# Mutating an antibody Fv against a phage tail assembly chaperone

The target is a phage tail assembly chaperone from Hyphomicrobiales.

Target sequence: MKRARTAARRAELEEEMRALPLPPALAYLWNAFQRLSARRPQNGMVLSHIPWSEIAAFSHLTGLRLAAWEVAVIEELDGLLLAERSKSPA

Starting Fv, numbered sequentially along each chain: VH: EVQLQQSGPELVKPGASVKISCKASGYTFTKYLMNWVKQSPEKSLEWIGEMLPRNGITTYNQNFKAKATLTVDQSSSTAYMQLKSLTSEDSAVYYCARLRIKIRRGILFILDVWGTGTTVTVSS VL: DIQMTQSPASLSASVGATVTITCRTSENIYNMLAWYQQRQGKSPQLLVYAASKLADGVPSRFSGSGSGTQYSLKINSLQSEDVARYYCQHLLRTPSTFGGGTQLEIK

Structure prediction before any mutation:
Amino acid sequence: MKRARTAARRAELEEEMRALPLPPALAYLWNAFQRLSARRPQNGMVLSHIPWSEIAAFSHLTGLRLAAWEVAVIEELDGLLLAERSKSPA
Amino acid sequence: EVQLQQSGPELVKPGASVKISCKASGYTFTKYLMNWVKQSPEKSLEWIGEMLPRNGITTYNQNFKAKATLTVDQSSSTAYMQLKSLTSEDSAVYYCARLRIKIRRGILFILDVWGTGTTVTVSS
Amino acid sequence: DIQMTQSPASLSASVGATVTITCRTSENIYNMLAWYQQRQGKSPQLLVYAASKLADGVPSRFSGSGSGTQYSLKINSLQSEDVARYYCQHLLRTPSTFGGGTQLEIK
């Protein structure tokens, strides 16, 4: 029983670590991307990039004060998401 | 093949301004952050700031906010740094450097290409 | 700001020796550390990124190691062309900071 719980907990931790595209110290950027992506503008059947104006508004409204490199990380994540969507049939 | 060619040496008087150029070639200029670094005569390195050329977003080291202004000209693939109100403490070699971001199995920031360097000498 | 303490400031060794340069950080930087070589009169060149990964074209006698707040650059089988100044840098957040540098000379 104890070994089974420990093994299950270890497997759960390993899956959580594999699910994060960023190291734990930068998880806040993954969270920011997810929040921005949830409000992504969409015109019909086509997903658009997260506009820079939305990133700026998010930065101001949340108080995160995103630096240039943080914005670039969010844009890289956005690009990866859209590239994966273009490969999958809708 | 990837190159960052900087403008030549500058000899200037105290109180003047100088504008250093960094022309990129061999890669898509707007895809990467451009960084600027100061190397003092004592060989210490200081990060000045960064610019994202595709949208103009700039982040400065607080120590350089009153000194440096970063700009770009996308059409010529050239980054610029203006230094104002020069003093002898601004005498240094200034580098531009390209930052690459890799987001696979974690995130990595890599200053993989450095410019040729621009020597600024401030003398009375 | 994250403080970077690099040691030694200067180092002299014979060709063929093994040398180690260290970099200590004021907080965990999660292996987001680079090492650079700067030969006299030249621009810095990337040697190591992510604490332990060699940049393309860097000889295998160079290696990086460490984690947390303590990192090292090791040069095995020192060559005369390795005379240079070496820097560490953290790349966790802005402002990014550099170690004070290590001047390597050949005896």

All structures and mutation effects here were predicted by computer, not measured.

## Heavy-chain L33V

Heavy-chain L33, in CDR-H1, packed against target A68, W69 and A72. The starting design, our first baseline, was predicted to bind better than the valine candidate. The candidate could not be placed confidently on the target; valine may be too short to reach this helical patch.

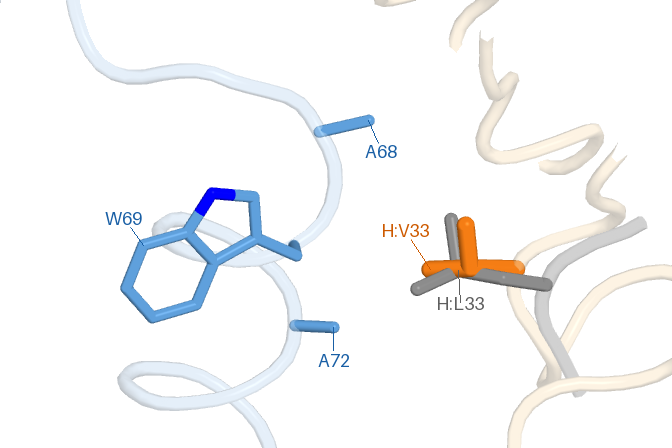
Heavy-chain L33V beside target A68, W69 and A72, with the old side chain gray, the new one orange and the target blue. Each close-up shows one of several predicted models, with close polar atoms joined by dashes; a bond that most other predictions lack is treated as absent in the text.

## Light-chain Y30F and T94S

Light-chain Y30 (CDR-L1) rested on target A25, and light-chain T94 (CDR-L3) on target W69. Together, the mutations were predicted to underperform the baseline. No reliable pose emerged, and either the lost hydroxyl or the lost methyl could have been responsible.

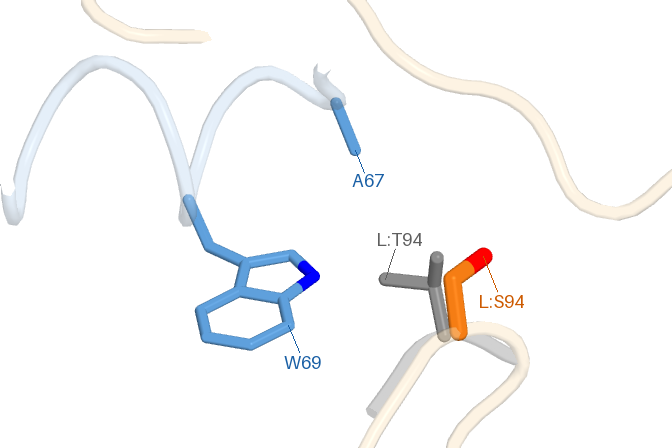
Light-chain T94S near target A67 and W69, overlaid on the baseline pose.

## Heavy-chain L33Y and light-chain M32I

Heavy-chain L33 met target A68, W69 and A72, while light-chain M32 (CDR-L1) met target L26. With both mutations, the Fv was expected to bind less tightly, and its position became uncertain. Tyrosine may crowd the helix, or branched isoleucine may fit worse than flexible methionine.

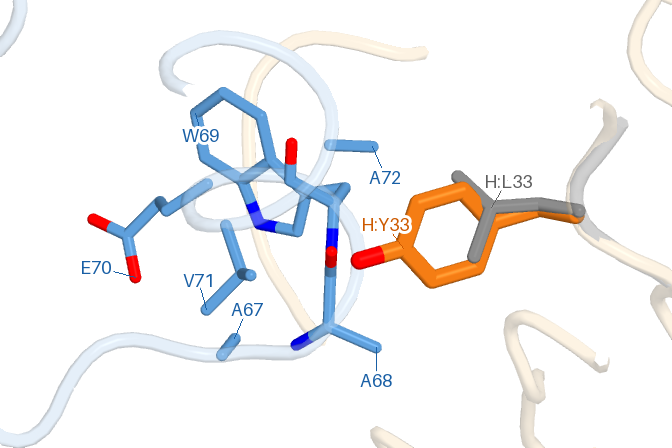
Heavy-chain L33Y against target A67 through A72, overlaid on the baseline pose.

## Heavy-chain N55D and light-chain R93K

Heavy-chain N55 (CDR-H2) lay against target W52; light-chain R93 only grazed target W69. The baseline was again the better predicted binder, and the candidate had no dependable pose. Aspartate might be repelled by nearby target E75, though its effect was not isolated.

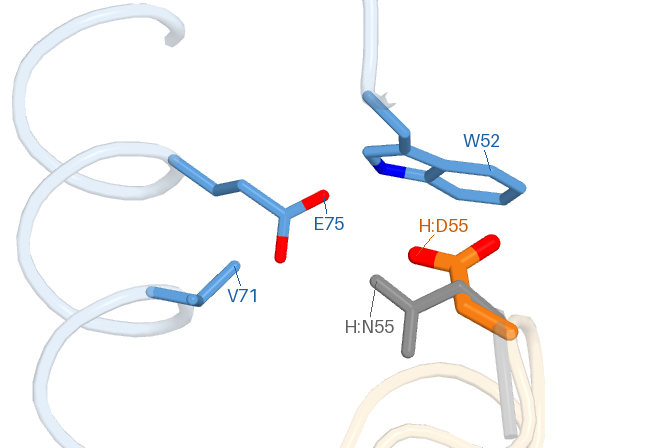
Heavy-chain N55D near target W52, V71 and E75, overlaid on the baseline pose.

## Heavy-chain E50L and light-chain L92E

Heavy-chain E50 (CDR-H2) packed against target A68 and W69 and hydrogen-bonded to the W69 backbone. Light-chain L92 brushed target A25, L26 and W69. The pair fell short of the baseline in prediction, with no trustworthy placement. Losing the hydrogen bond or putting charge beside nonpolar residues could each explain this.

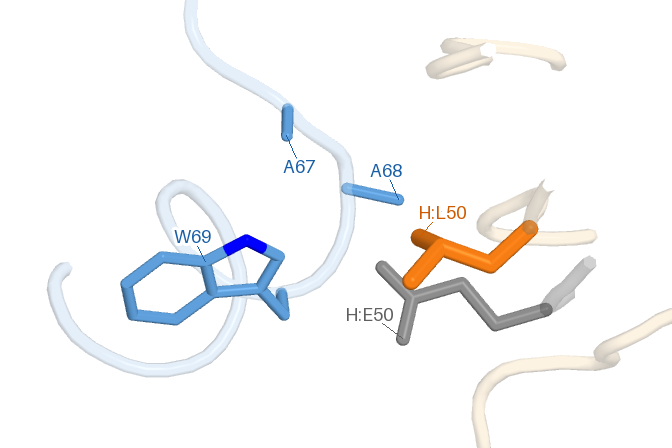
Heavy-chain E50L beside target A67, A68 and W69.

## Heavy-chain E50L alone

This candidate replaced only the glutamate that bonded to the backbone of target W69. Modelled binding weakened, and the pose was again unresolved. Leucine's side chain cannot accept a hydrogen bond, so that polar anchor probably mattered.

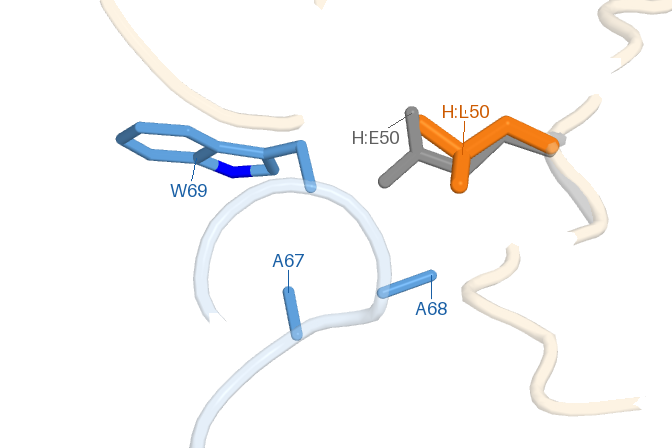
Heavy-chain E50L near target A67, A68 and W69, overlaid on the baseline pose.

## Heavy-chain F109Y

Heavy-chain F109 (CDR-H3) sat among target L26, W69 and V73. Of the two designs, prediction favored the baseline. The candidate found no convincing pose, perhaps because a hydroxyl on a rigid ring had no room there.

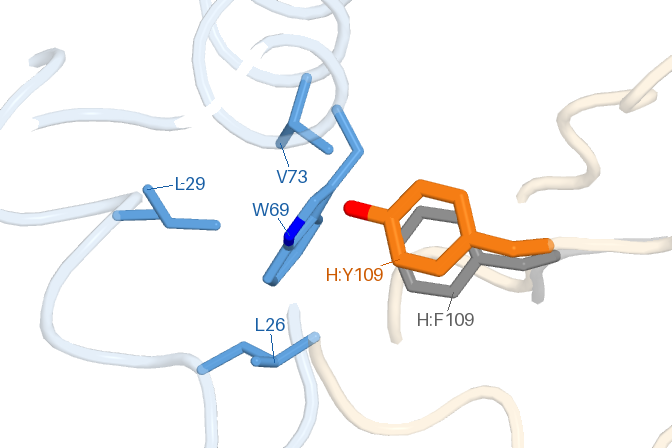
Heavy-chain F109Y among target L26, L29, W69 and V73, overlaid on the baseline pose.

## Heavy-chain N55P and light-chain Y30W

Heavy-chain N55 contacted target W52, and light-chain Y30 contacted target A25. This pair was predicted to outperform the baseline by a wide margin, and it became the new baseline.

Heavy-chain P55 stayed on target W52, while light-chain W30 lay against target P23 and P24. Heavy-chain L52 and I101 gained target V71 and V73, respectively, and heavy-chain R54 lost its salt bridge to target E75. Proline stiffens loops and stacks well with tryptophan, so either mutation, or both, could have helped.

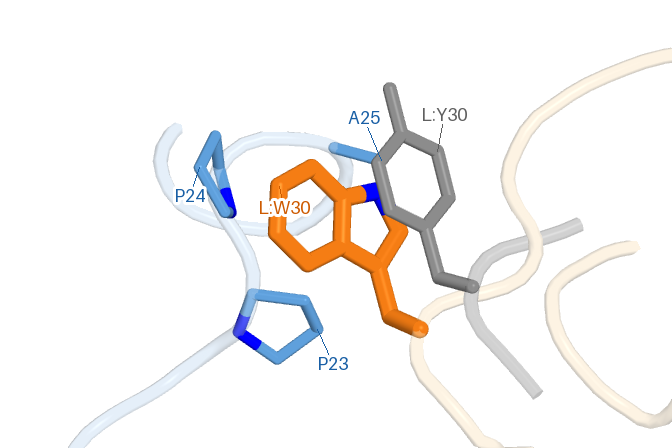
Light-chain Y30W beside target P23, P24 and A25.

## Heavy-chain R105K

Heavy-chain R105 (CDR-H3) skimmed target loop residues L20 and P21. With lysine, the Fv was expected to bind about as before, so the baseline stayed. Lysine kept the charge and a faint touch on target P21, suggesting that this peripheral position did not depend on arginine.

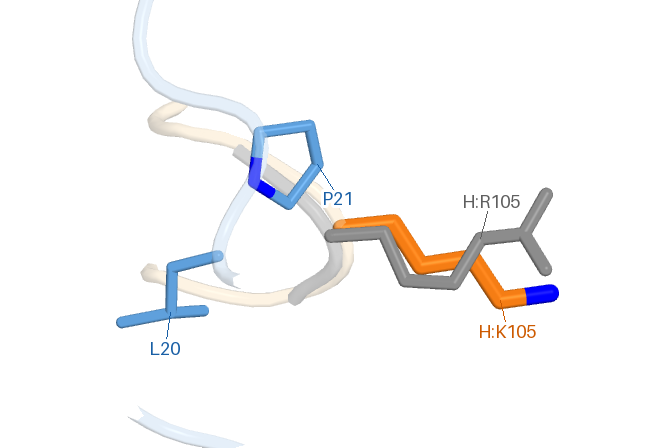
Heavy-chain R105K near target L20 and P21.

## Heavy-chain L33S

Heavy-chain L33 still covered target A68, W69 and A72. The baseline was by far the better predicted binder. The serine candidate could not be positioned reliably; a small polar side chain probably left this nonpolar patch unfilled.

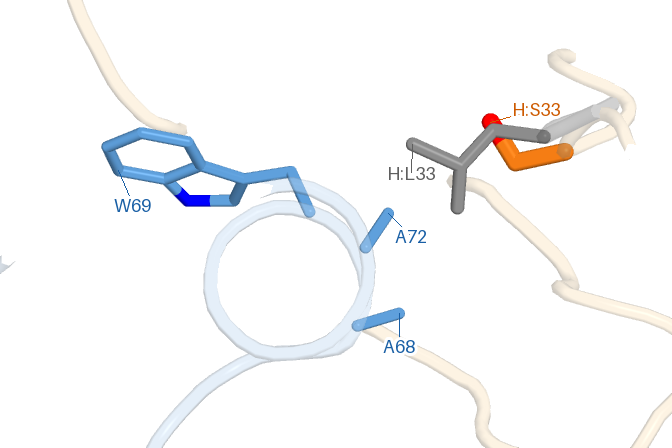
Heavy-chain L33S near target A68, W69 and A72, overlaid on the baseline pose.

## Heavy-chain L33N and R54K

These mutations replaced the leucine on target A68, W69 and A72 and the CDR-H2 arginine on target W52. The candidate was computed to trail the baseline badly and lacked a credible pose. Asparagine approaches leucine in size but is polar, a plausible mismatch, although lysine may also have contributed.

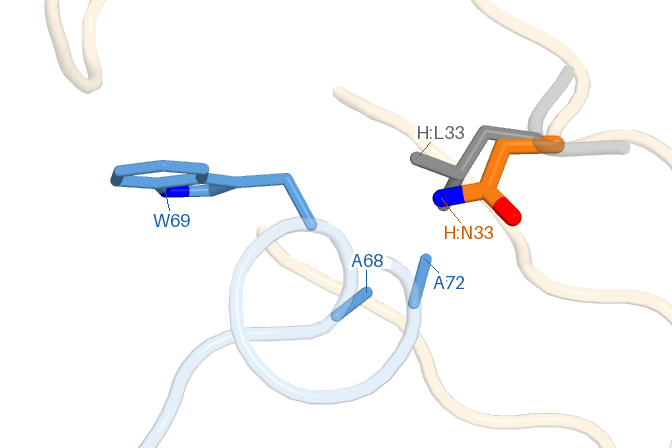
Heavy-chain L33N near target A68, W69 and A72, overlaid on the baseline pose.

## Heavy-chain P55L

Heavy-chain P55 leaned on target W52. With leucine, the Fv was predicted to bind much less tightly, and no clear pose remained. Since leucine is also nonpolar, proline's compact ring or its restraint on the backbone probably mattered.

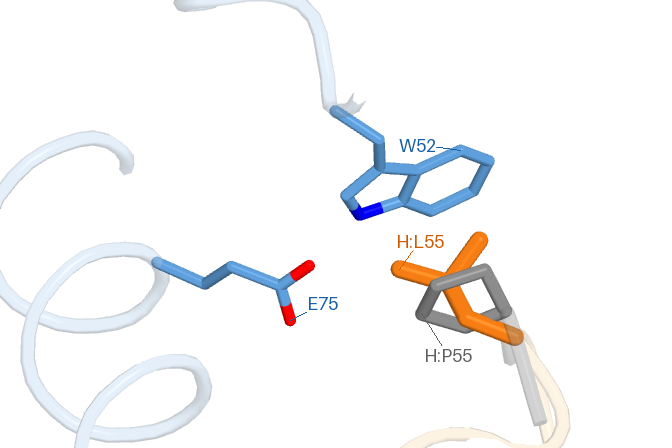
Heavy-chain P55L near target W52 and E75, overlaid on the baseline pose.

## Light-chain T94S

In this baseline, light-chain T94 both packed against target W69 and hydrogen-bonded to it. Prediction strongly preferred the baseline to the serine candidate, whose placement was doubtful. Serine keeps the hydroxyl, so the missing methyl may have supplied packing or oriented the side chain.

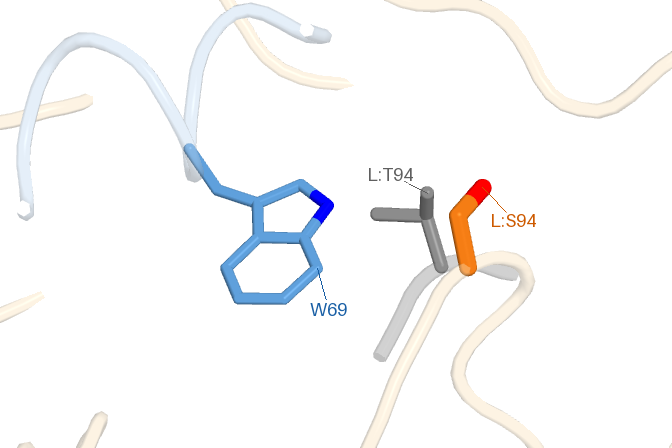
Light-chain T94S beside target W69, overlaid on the baseline pose.

## Light-chain T94V

Valine preserved the shape of the threonine on target W69 but removed its hydroxyl. It was predicted to underperform the baseline severely, again without a settled pose. Taken with serine, this suggested that the baseline needed both of threonine's groups.

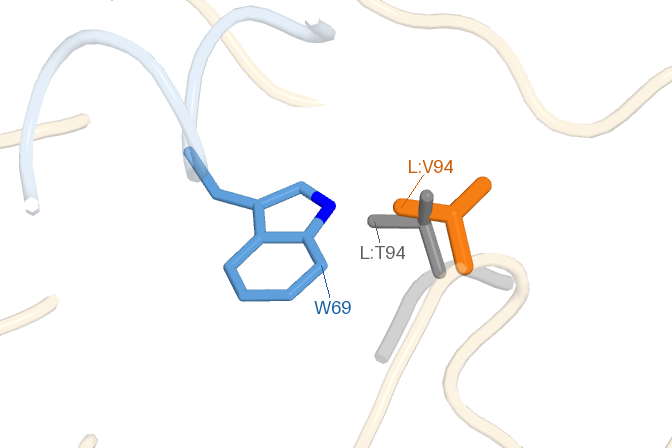
Light-chain T94V beside target W69, overlaid on the baseline pose.

## Heavy-chain L33R and L52F

Heavy-chain L33 touched target A68, W69 and A72, and heavy-chain L52 (CDR-H2) touched target V71 and A72. With both replaced, expected binding dropped sharply and the pose became unreliable. Added bulk at either position, or arginine's buried charge, may have pushed the helix away.

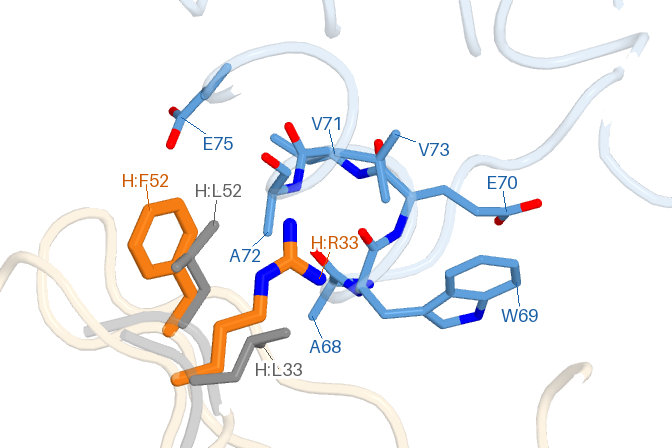
Heavy-chain L33R and L52F along target A68 through V73 and E75, overlaid on the baseline pose.

## Heavy-chain I103Y and light-chain L92I

Heavy-chain I103 (CDR-H3) nestled against target E76, L77 and L80, while light-chain L92 now packed against target A25. The baseline was much the stronger predicted binder, and the candidate had no firm placement. Tyrosine may have been too large, but the altered light-chain branching could also have been to blame.

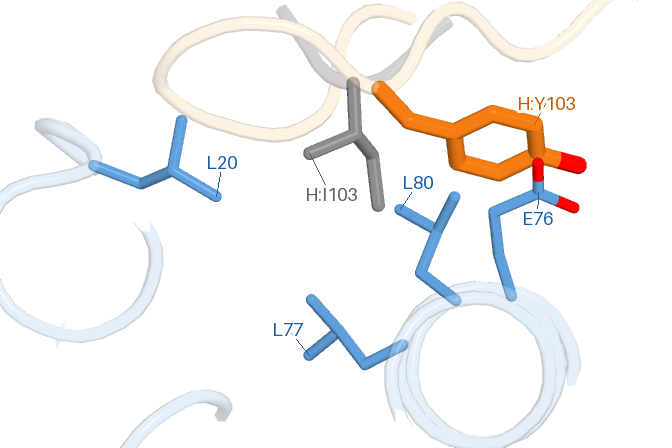
Heavy-chain I103Y near target L20, E76, L77 and L80, overlaid on the baseline pose.

## Heavy-chain F109K

Heavy-chain F109 packed against target L26, W69 and V73. The lysine candidate was predicted to outperform the baseline and replaced it.

Heavy-chain K109 kept only target W69. Heavy-chain I101 gained target W69 but lost E76, and heavy-chain I107 gained target L26. Light-chain T94 lost both its packing and its hydrogen bond with target W69, surprisingly, given its earlier sensitivity. Flexible lysine may lie along the tryptophan ring and let its neighbors repack, as rigid tyrosine could not, but the contacts do not fully explain the gain.

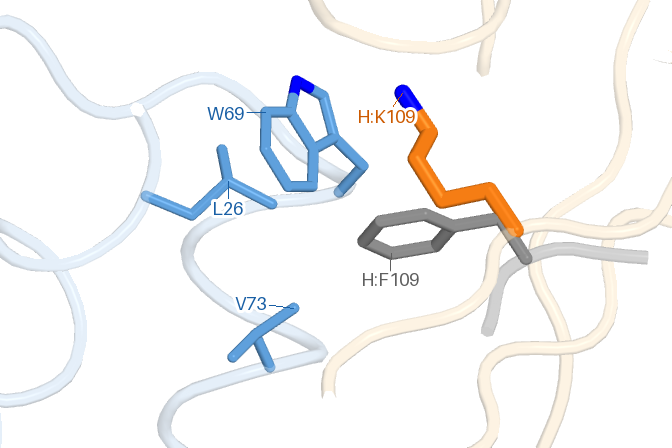
Heavy-chain F109K beside target L26, W69 and V73.

## Heavy-chain L33F and I103E

Heavy-chain L33 remained on target A68, W69 and A72, and heavy-chain I103 on target E76, L77 and L80. With these mutations, the Fv was expected to bind far more weakly, and no pose could be trusted. Phenylalanine may have crowded its site, or glutamate may have been repelled by target E76.

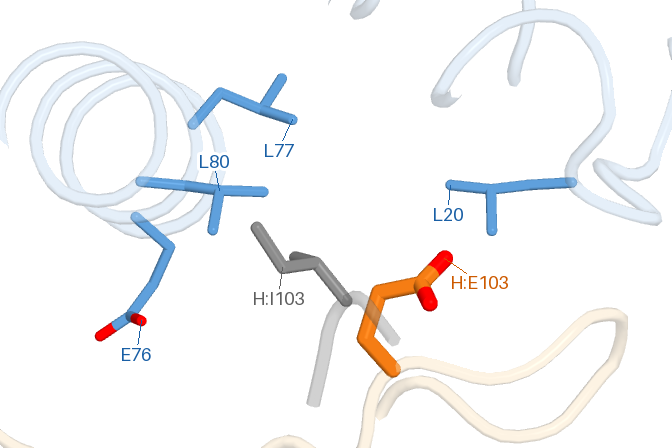
Heavy-chain I103E near target L20, E76, L77 and L80, overlaid on the baseline pose.

## The resulting design

The best design carried heavy-chain N55P and F109K with light-chain Y30W. It was predicted to bind far better than the starting Fv, with moderate confidence in its interface.

Final sequence: VH: EVQLQQSGPELVKPGASVKISCKASGYTFTKYLMNWVKQSPEKSLEWIGEMLPRPGITTYNQNFKAKATLTVDQSSSTAYMQLKSLTSEDSAVYYCARLRIKIRRGILKILDVWGTGTTVTVSS VL: DIQMTQSPASLSASVGATVTITCRTSENIWNMLAWYQQRQGKSPQLLVYAASKLADGVPSRFSGSGSGTQYSLKINSLQSEDVARYYCQHLLRTPSTFGGGTQLEIK

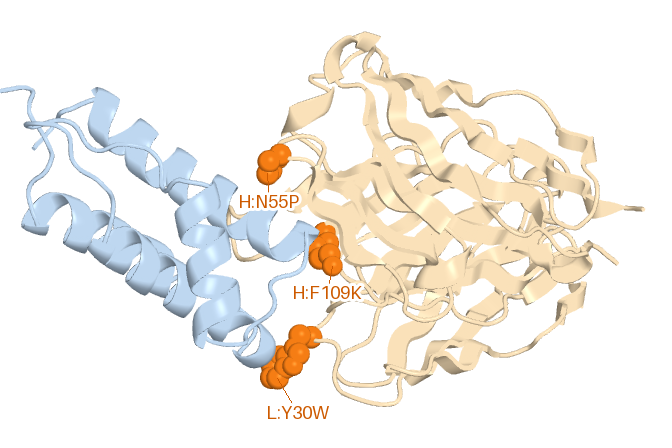
The final complex, with the target pale blue, the Fv pale orange and the mutated side chains as orange spheres.

## What this target wants from a binder

The predictions favor close, mostly nonpolar packing on the target helix bearing A68, W69 and A72. Heavy-chain 33 suited leucine: smaller replacements lost ground alone, and larger ones did so in pairs. Heavy-chain E50 and T59 anchored the target backbone by hydrogen bonds, though only E50 was tested. Heavy-chain L52, I57, I101, I103 and I107 extended the aliphatic surface, reaching target V71, V73, L77, L80 and L26.

Around this core, the predictions favor proline at heavy-chain 55 against target W52, paired with tryptophan at light-chain 30 against target P23 and P24. They prefer flexible lysine to either aromatic tried at heavy-chain 109, beside target W69. Heavy-chain 105 tolerated either arginine or lysine.

They argue against resizing heavy-chain L33, making E50 nonpolar or replacing P55 with leucine, and more tentatively against bulk or negative charge at heavy-chain 103. Light-chain T94 is best kept, although its role after heavy-chain F109K went untested.